# Binder design review: the helical face and strand edge of Protein ARV

This site on Protein ARV from Pterygota poses a mixed chemical problem. A binder has to cover greasy helices, accommodate the charges among them and satisfy the backbone of an exposed strand. All structures and binding outcomes here are computational predictions, and none comes from an assay.

Target sequence, possibly a single domain: MDQGERPYKCVNCGDLVPYLFKRYSPSVLKLKNCEACQKVADKYIEYDKVIIMIDMVLLNKQAYRHILFNSSFEDLHHGGCLCMR

Starting minibinder, 94 residues: QQQQQQEKEKKLKFILQILKERGENIEKAKDILDDYIKNGRFGVAVYRDGNDVWIIKGGPFTSDDVAEENAEKLRNVPNVSADEFVKDILAELQ

Modelled complex:
Amino acid sequence: MDQGERPYKCVNCGDLVPYLFKRYSPSVLKLKNCEACQKVADKYIEYDKVIIMIDMVLLNKQAYRHILFNSSFEDLHHGGCLCMR
Amino acid sequence: QQQQQQEKEKKLKFILQILKERGENIEKAKDILDDYIKNGRFGVAVYRDGNDVWIIKGGPFTSDDVAEENAEKLRNVPNVSADEFVKDILAELQ
């Protein structure tokens, strides 16, 4: 992954961010805070995927930013799509 | 570029399907949350220090409040046009 790229999007304000979290061990993550709005850039990293589906049916733009910019389609099919069943 | 275009199209198709079955997906979400509230779920410990959030896997589930908060959202779903919302989302892809 190129370090100069900002491939992710803050779900809160839409600003581009370089990463969503840093991994410190197999079991410990620190979530990235968006420098533009000071909130966690993608809160959906911490939640069960049903929360993503709920926010989608509630027409919450944050969930759609997560899906469109911060996840791969494989993630949607494998884990994020469980709530569709 | 072509792979990115194909992935965007797959994601949009997924989104449109979720919205096409919105009523069914709302009811499914209610059932899942009722199960979470009644039976609990294993999760991760989340530590907050100001704006900093840490996730530690294998910790105790940290919040019944998340399940109840989202169940409340589903009780009063606003009747708004999904078409206008999709238009706004498509504009952000540009």

Mutations always refer to the binder. Each variant is built on, and compared with, the template, meaning the best design so far.

## The first and second helices

With K11R, the binder is predicted to underperform the template. Like lysine, arginine hydrogen-bonds to the backbone of target Ile67, Leu68 and Ser71 at the end of a helix, but it no longer rests against Ile67 or Ser72. Its bulkier tip may fit this spot poorly.

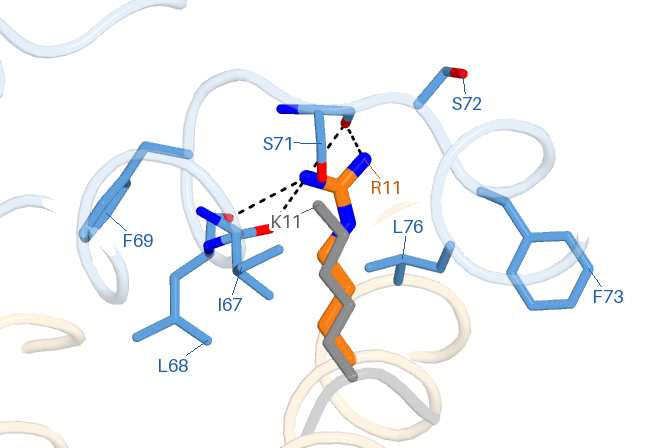
K11R with target Ile67, Leu68, Ser71 and Ser72, showing the old side chain in gray, the new in orange and the target in blue. Only one of the repeated predictions is pictured each time, with dashes for its possible hydrogen bonds; the discussion ignores those that don't recur across predictions.

In the presence of L19V and N70F, modelled binding appears diminished. Binder position 19 only grazes the target in either form. On the second helix, Phe70 still touches target Ile51 and Ile54 and reaches Asp55, whose charge a nonpolar ring cannot satisfy. Either mutation could be responsible.

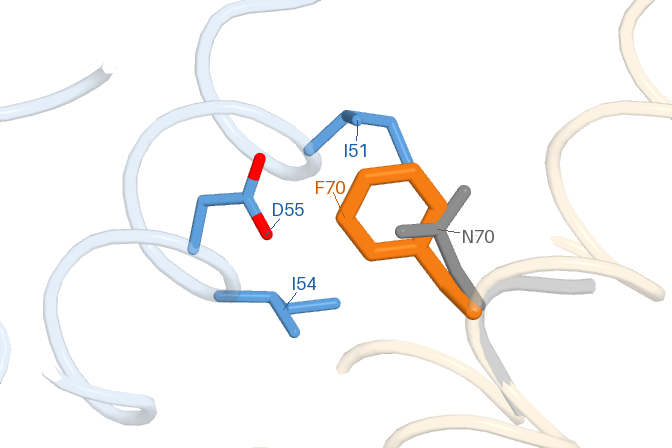
N70F with target Ile51, Ile54 and Asp55.

Against the target, the N70R form is predicted to perform better than the template. Arginine keeps contact with target Ile54 and forms a salt bridge with Asp55, which plausibly outweighs repulsion from nearby target Lys43. N70R joins the template.

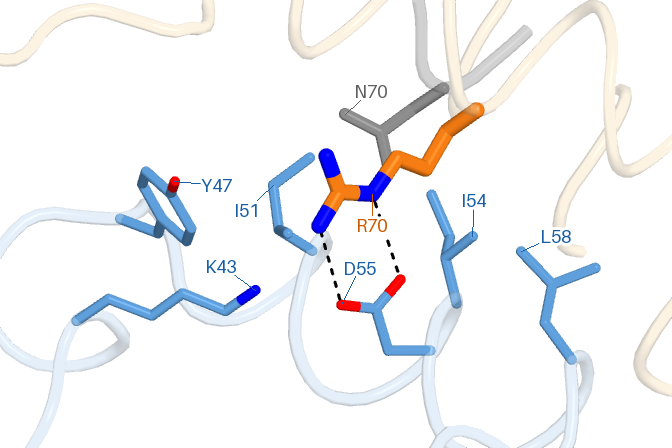
N70R with target Lys43, Ile54 and Asp55.

## The paired strand and surrounding helices

The variant with I18M and V53T is expected to bind about as strongly as the template, which is retained. Binder Met18 trades target Met53 for Val57, Tyr64 and Cys83. On the binder's strand, Thr53 preserves the backbone pairing with target Leu31 but loses Val40. Gains and losses may cancel.

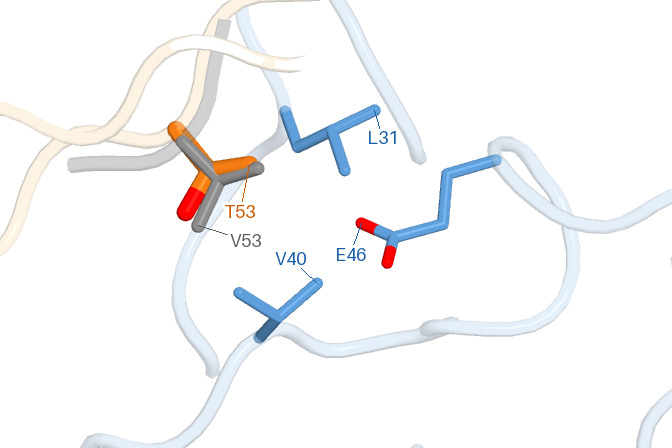
V53T with target Leu31 and Val40.

With K11W, the binder is computed to underperform the template. Tryptophan reaches target Leu76 but gives up the backbone hydrogen bonds to Leu68 and Ser71. A large ring seems a poor substitute for a slim hydrogen-bond donor here.

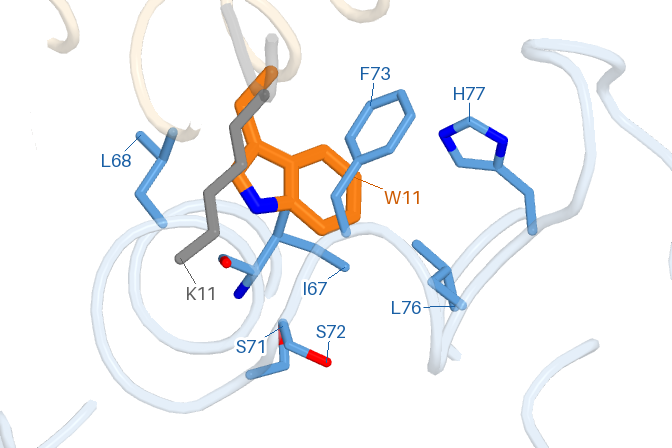
K11W with target Ile67, Leu68, Ser71 and Leu76.

With V53I and L74F present, predicted binding is diminished. Binder Ile53 keeps valine's partners, while Phe74 adds target Val57 to Ile54 and Leu58. Contacts with target Ile67 and Leu59 are lost elsewhere, so the added bulk may disturb the overall fit.

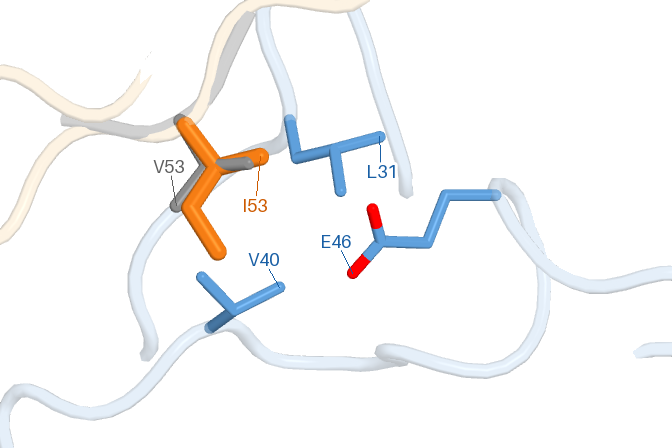
V53I with target Leu31, Val40 and Glu46.

## The rim of the interface

The Q4H form performs on a par with the template in the prediction and is not kept. Neither side chain makes lasting contact with the target from this position near the binder's amino terminus.

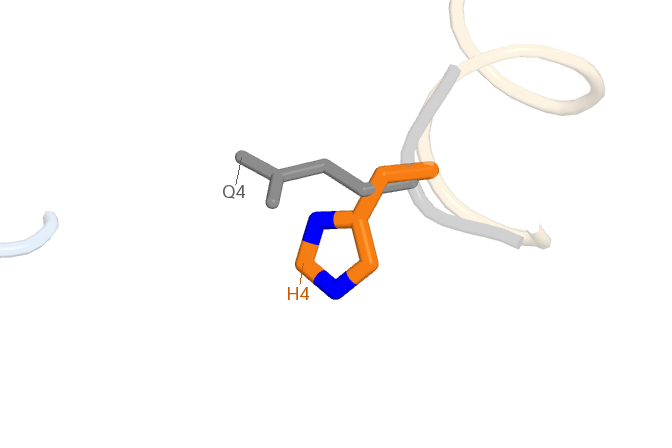
Q4H, with no target residue close enough to be drawn.

The variant with N51R and I89L is predicted to bind about as strongly, leaving the template unchanged. The binder's loop loses its backbone hydrogen bond to target Asn33. On the third helix, Leu89 retains target Tyr64 and adds Leu68, perhaps compensating.

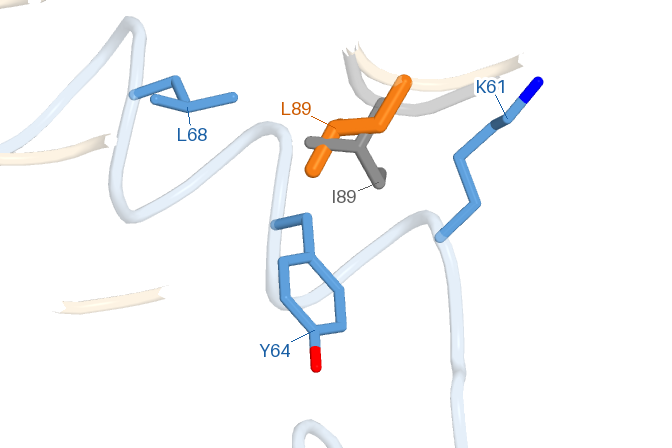
I89L with target Lys61, Tyr64 and Leu68.

## The hydrophobic face and its polar borders

With I15S and R70L, the binder is predicted to underperform the template. Binder Ser15 abandons target Met56, Ile67 and Leu68, touching only Tyr64. Binder Leu70 lies against target Ile51 and Ile54 but cannot form the Asp55 salt bridge. This variant alone cannot separate those losses.

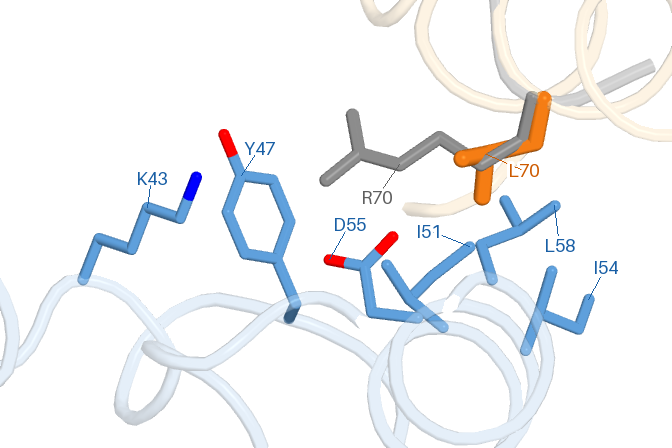
R70L with target Ile51, Ile54 and Asp55.

In the presence of N51E and L74I, computed binding appears unaffected, and neither is adopted. Binder Glu51 preserves the backbone hydrogen bond to target Asn33. Binder Ile74 loses target Ile54 but stays on Leu58, which binder Val77 now also touches.

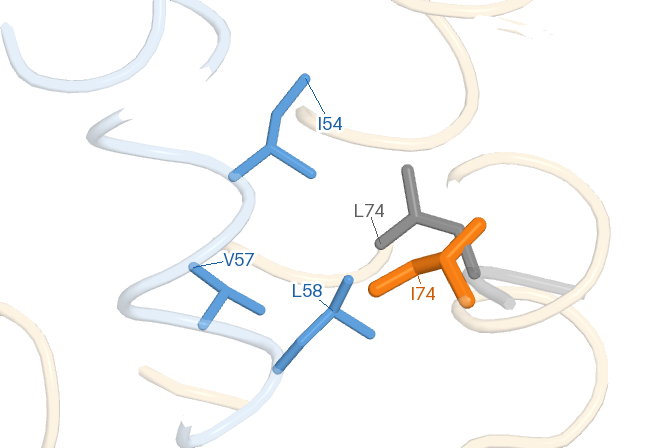
L74I with target Ile54, Val57 and Leu58.

The form with R22E and W54Y is predicted to perform far worse than the template. Binder Arg22 hydrogen-bonds to the backbone of target Val57 and lies along Val57 and Leu59. Glutamate cannot donate that bond and scarcely reaches the target. Binder Tyr54 keeps tryptophan's partners, target Tyr24, Val28 and Lys30, so R22E is the likelier cause, though it is not isolated.

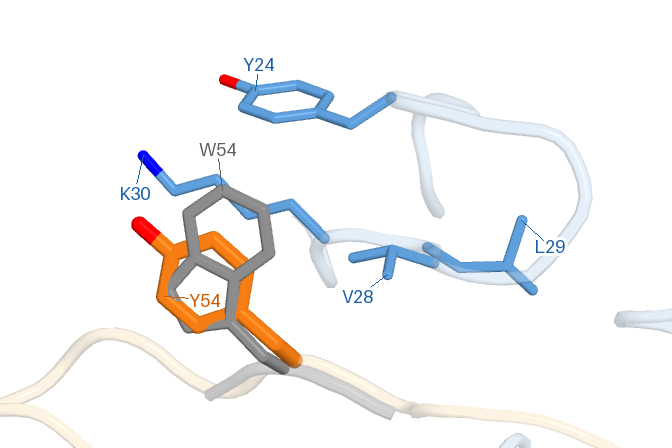
W54Y with target Tyr24, Val28 and Lys30.

The variant with K11Y and V44D is expected to bind far less strongly. Binder Tyr11 touches target Leu68 and Phe73 but makes none of lysine's backbone hydrogen bonds, and binder Glu7 loses its hold on Phe73. V44D puts an acid in a loop that previously brushed target Glu46, so repulsion may contribute.

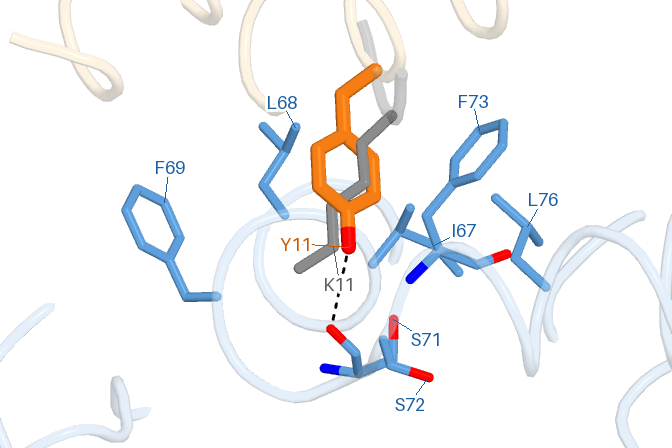
K11Y with target Ile67, Leu68, Ser71 and Phe73.

## The strand edge and the third helix

With F14L and I55K, the binder is modelled to underperform the template. Binder Leu14 keeps target Leu76 but loses Met53 and Met56. Binder Ile55 pairs with the backbone of target Leu29 and nestles against Leu29, Leu31, Ile45 and Glu46. Lysine loses all of this, and the salt bridge from binder Arg48 to target Glu46 also disappears. A charge in this largely nonpolar niche may loosen the strand, though both mutations could matter.

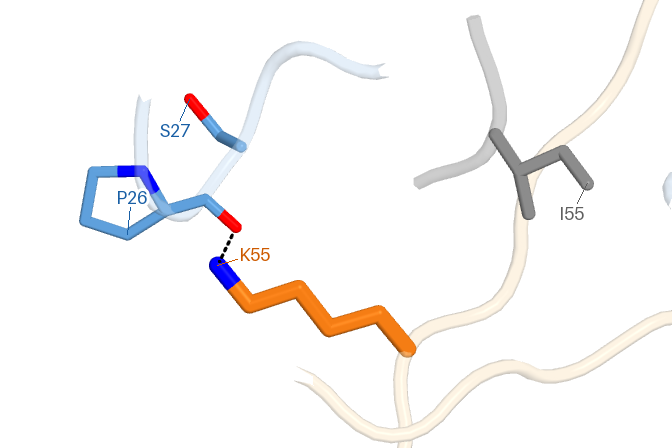
I55K with target Pro26 and Ser27, the old binder overlaid on the new pose.

The form with R70E and F85D performs far worse than the template in the prediction, and its pose changes. Binder Glu70 loses steady contact, plausibly repelled by target Asp55. Binder Phe85 covers target Leu59, Asn60, Lys61 and Tyr64, whereas aspartate merely skims Leu59.

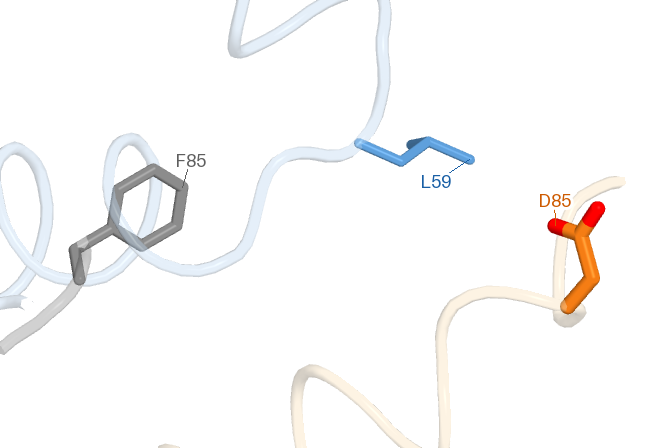
F85D with target Leu59, the old binder overlaid on the new pose.

## Around target Leu68 and Ile54

The I15S variant is expected to bind about as strongly as the template and is not retained. Serine again gives up target Met56, Ile67 and Leu68, and the contacts do not explain why this is tolerated. The result points to R70L as the main liability in the earlier pairing.

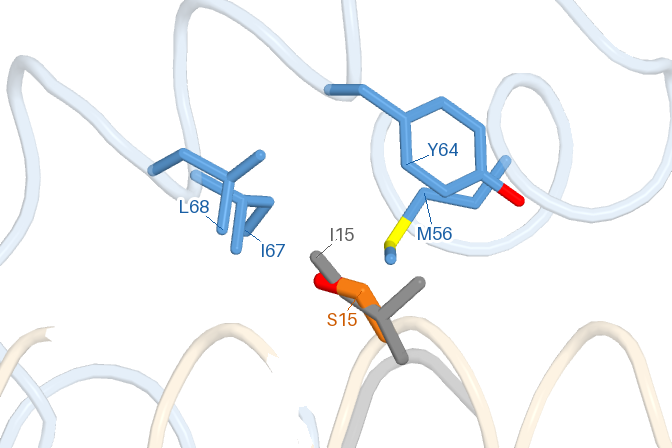
I15S with target Met56, Tyr64, Ile67 and Leu68.

With E24R and L93A, the binder is predicted to outperform the template. Binder position 24 has no lasting target contact before or after, and Ala93 touches target Leu68 as leucine did. Binder Leu12 now meets Leu68 too, and binder Glu92 settles against target Arg65. Closer seating is possible, but the cause is unclear. Both mutations join the template.

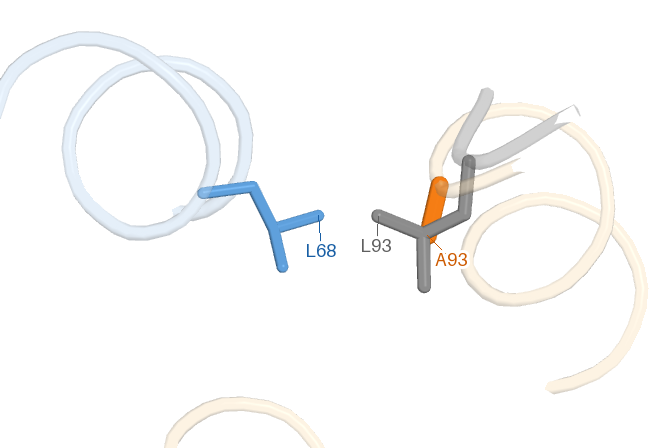
L93A with target Leu68.

In the presence of K11N and A29L, predicted binding appears enhanced. Binder Asn11 keeps the backbone hydrogen bonds to target Ile67 and Ser71 and touches Leu68 and Leu76. Where alanine hardly reached the target, binder Leu29 meets target Met53, Ile54, Val57 and Cys83. Filling that hydrophobic space is a plausible source of the gain, although neither mutation is tested alone. Both are carried forward.

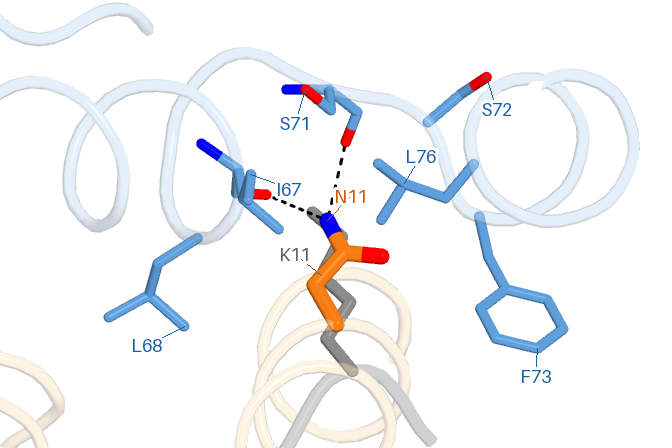
K11N with target Ile67, Leu68, Ser71 and Leu76.

The form with P60L and R70I is computed to perform far worse than the template. Binder Pro60 sits against target Asp48 with a hydrogen bond between their backbones. Leucine loses both interactions, perhaps because proline shapes the loop. Binder Ile70 keeps target Ile54 but forfeits Ile51 and the Asp55 salt bridge.

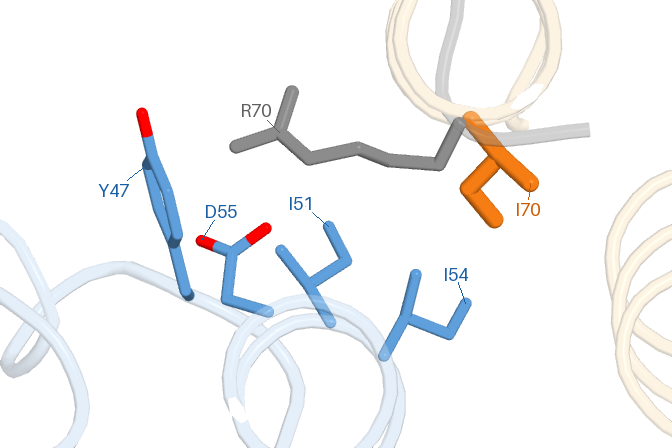
R70I with target Tyr47, Ile51, Ile54 and Asp55.

## The whole interface

The best design carries K11N, E24R, A29L, N70R and L93A. It is predicted to bind far better than the starting design, and its interface is modelled with confidence.

Final sequence: QQQQQQEKEKNLKFILQILKERGRNIEKLKDILDDYIKNGRFGVAVYRDGNDVWIIKGGPFTSDDVAEERAEKLRNVPNVSADEFVKDILAEAQ

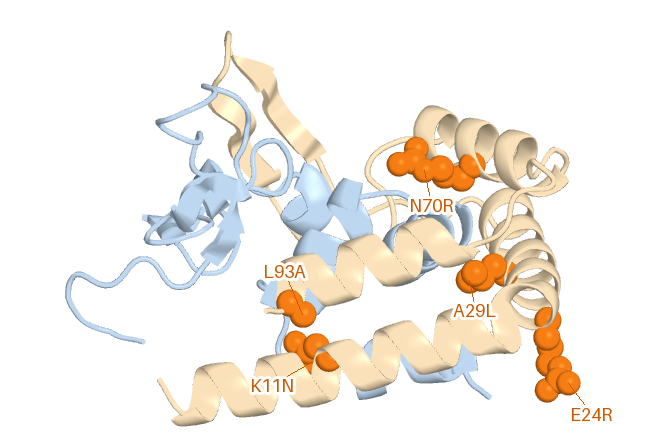
The final complex, with the target in pale blue, the binder in pale orange and side chains that differ from the start as orange spheres.

The predictions most clearly favor arginine at binder position 70, where it covers target Ile54 and pairs with Asp55. Every variant with a hydrophobic or acidic residue there fares worse, though each carries a second mutation. At binder position 11, they favor a slim or compact donor, lysine or asparagine, facing the backbone of target Ile67 and Ser71. Arginine and aromatic rings are disfavored there.

With less certainty, because the evidence comes from paired mutations, the predictions favor binder Leu29 and Phe85 on the target's helices, binder Arg22 as a donor to the target backbone, and binder Pro60 in the loop. They also favor hydrophobic side chains at binder positions 14 and 55, and Arg24 together with Ala93. Binder positions 4, 15 and 51 tolerate the substitutions tried. The computed results argue against acids at binder positions 22 and 85, and against lysine at 55, where the binder's strand pairs with the target.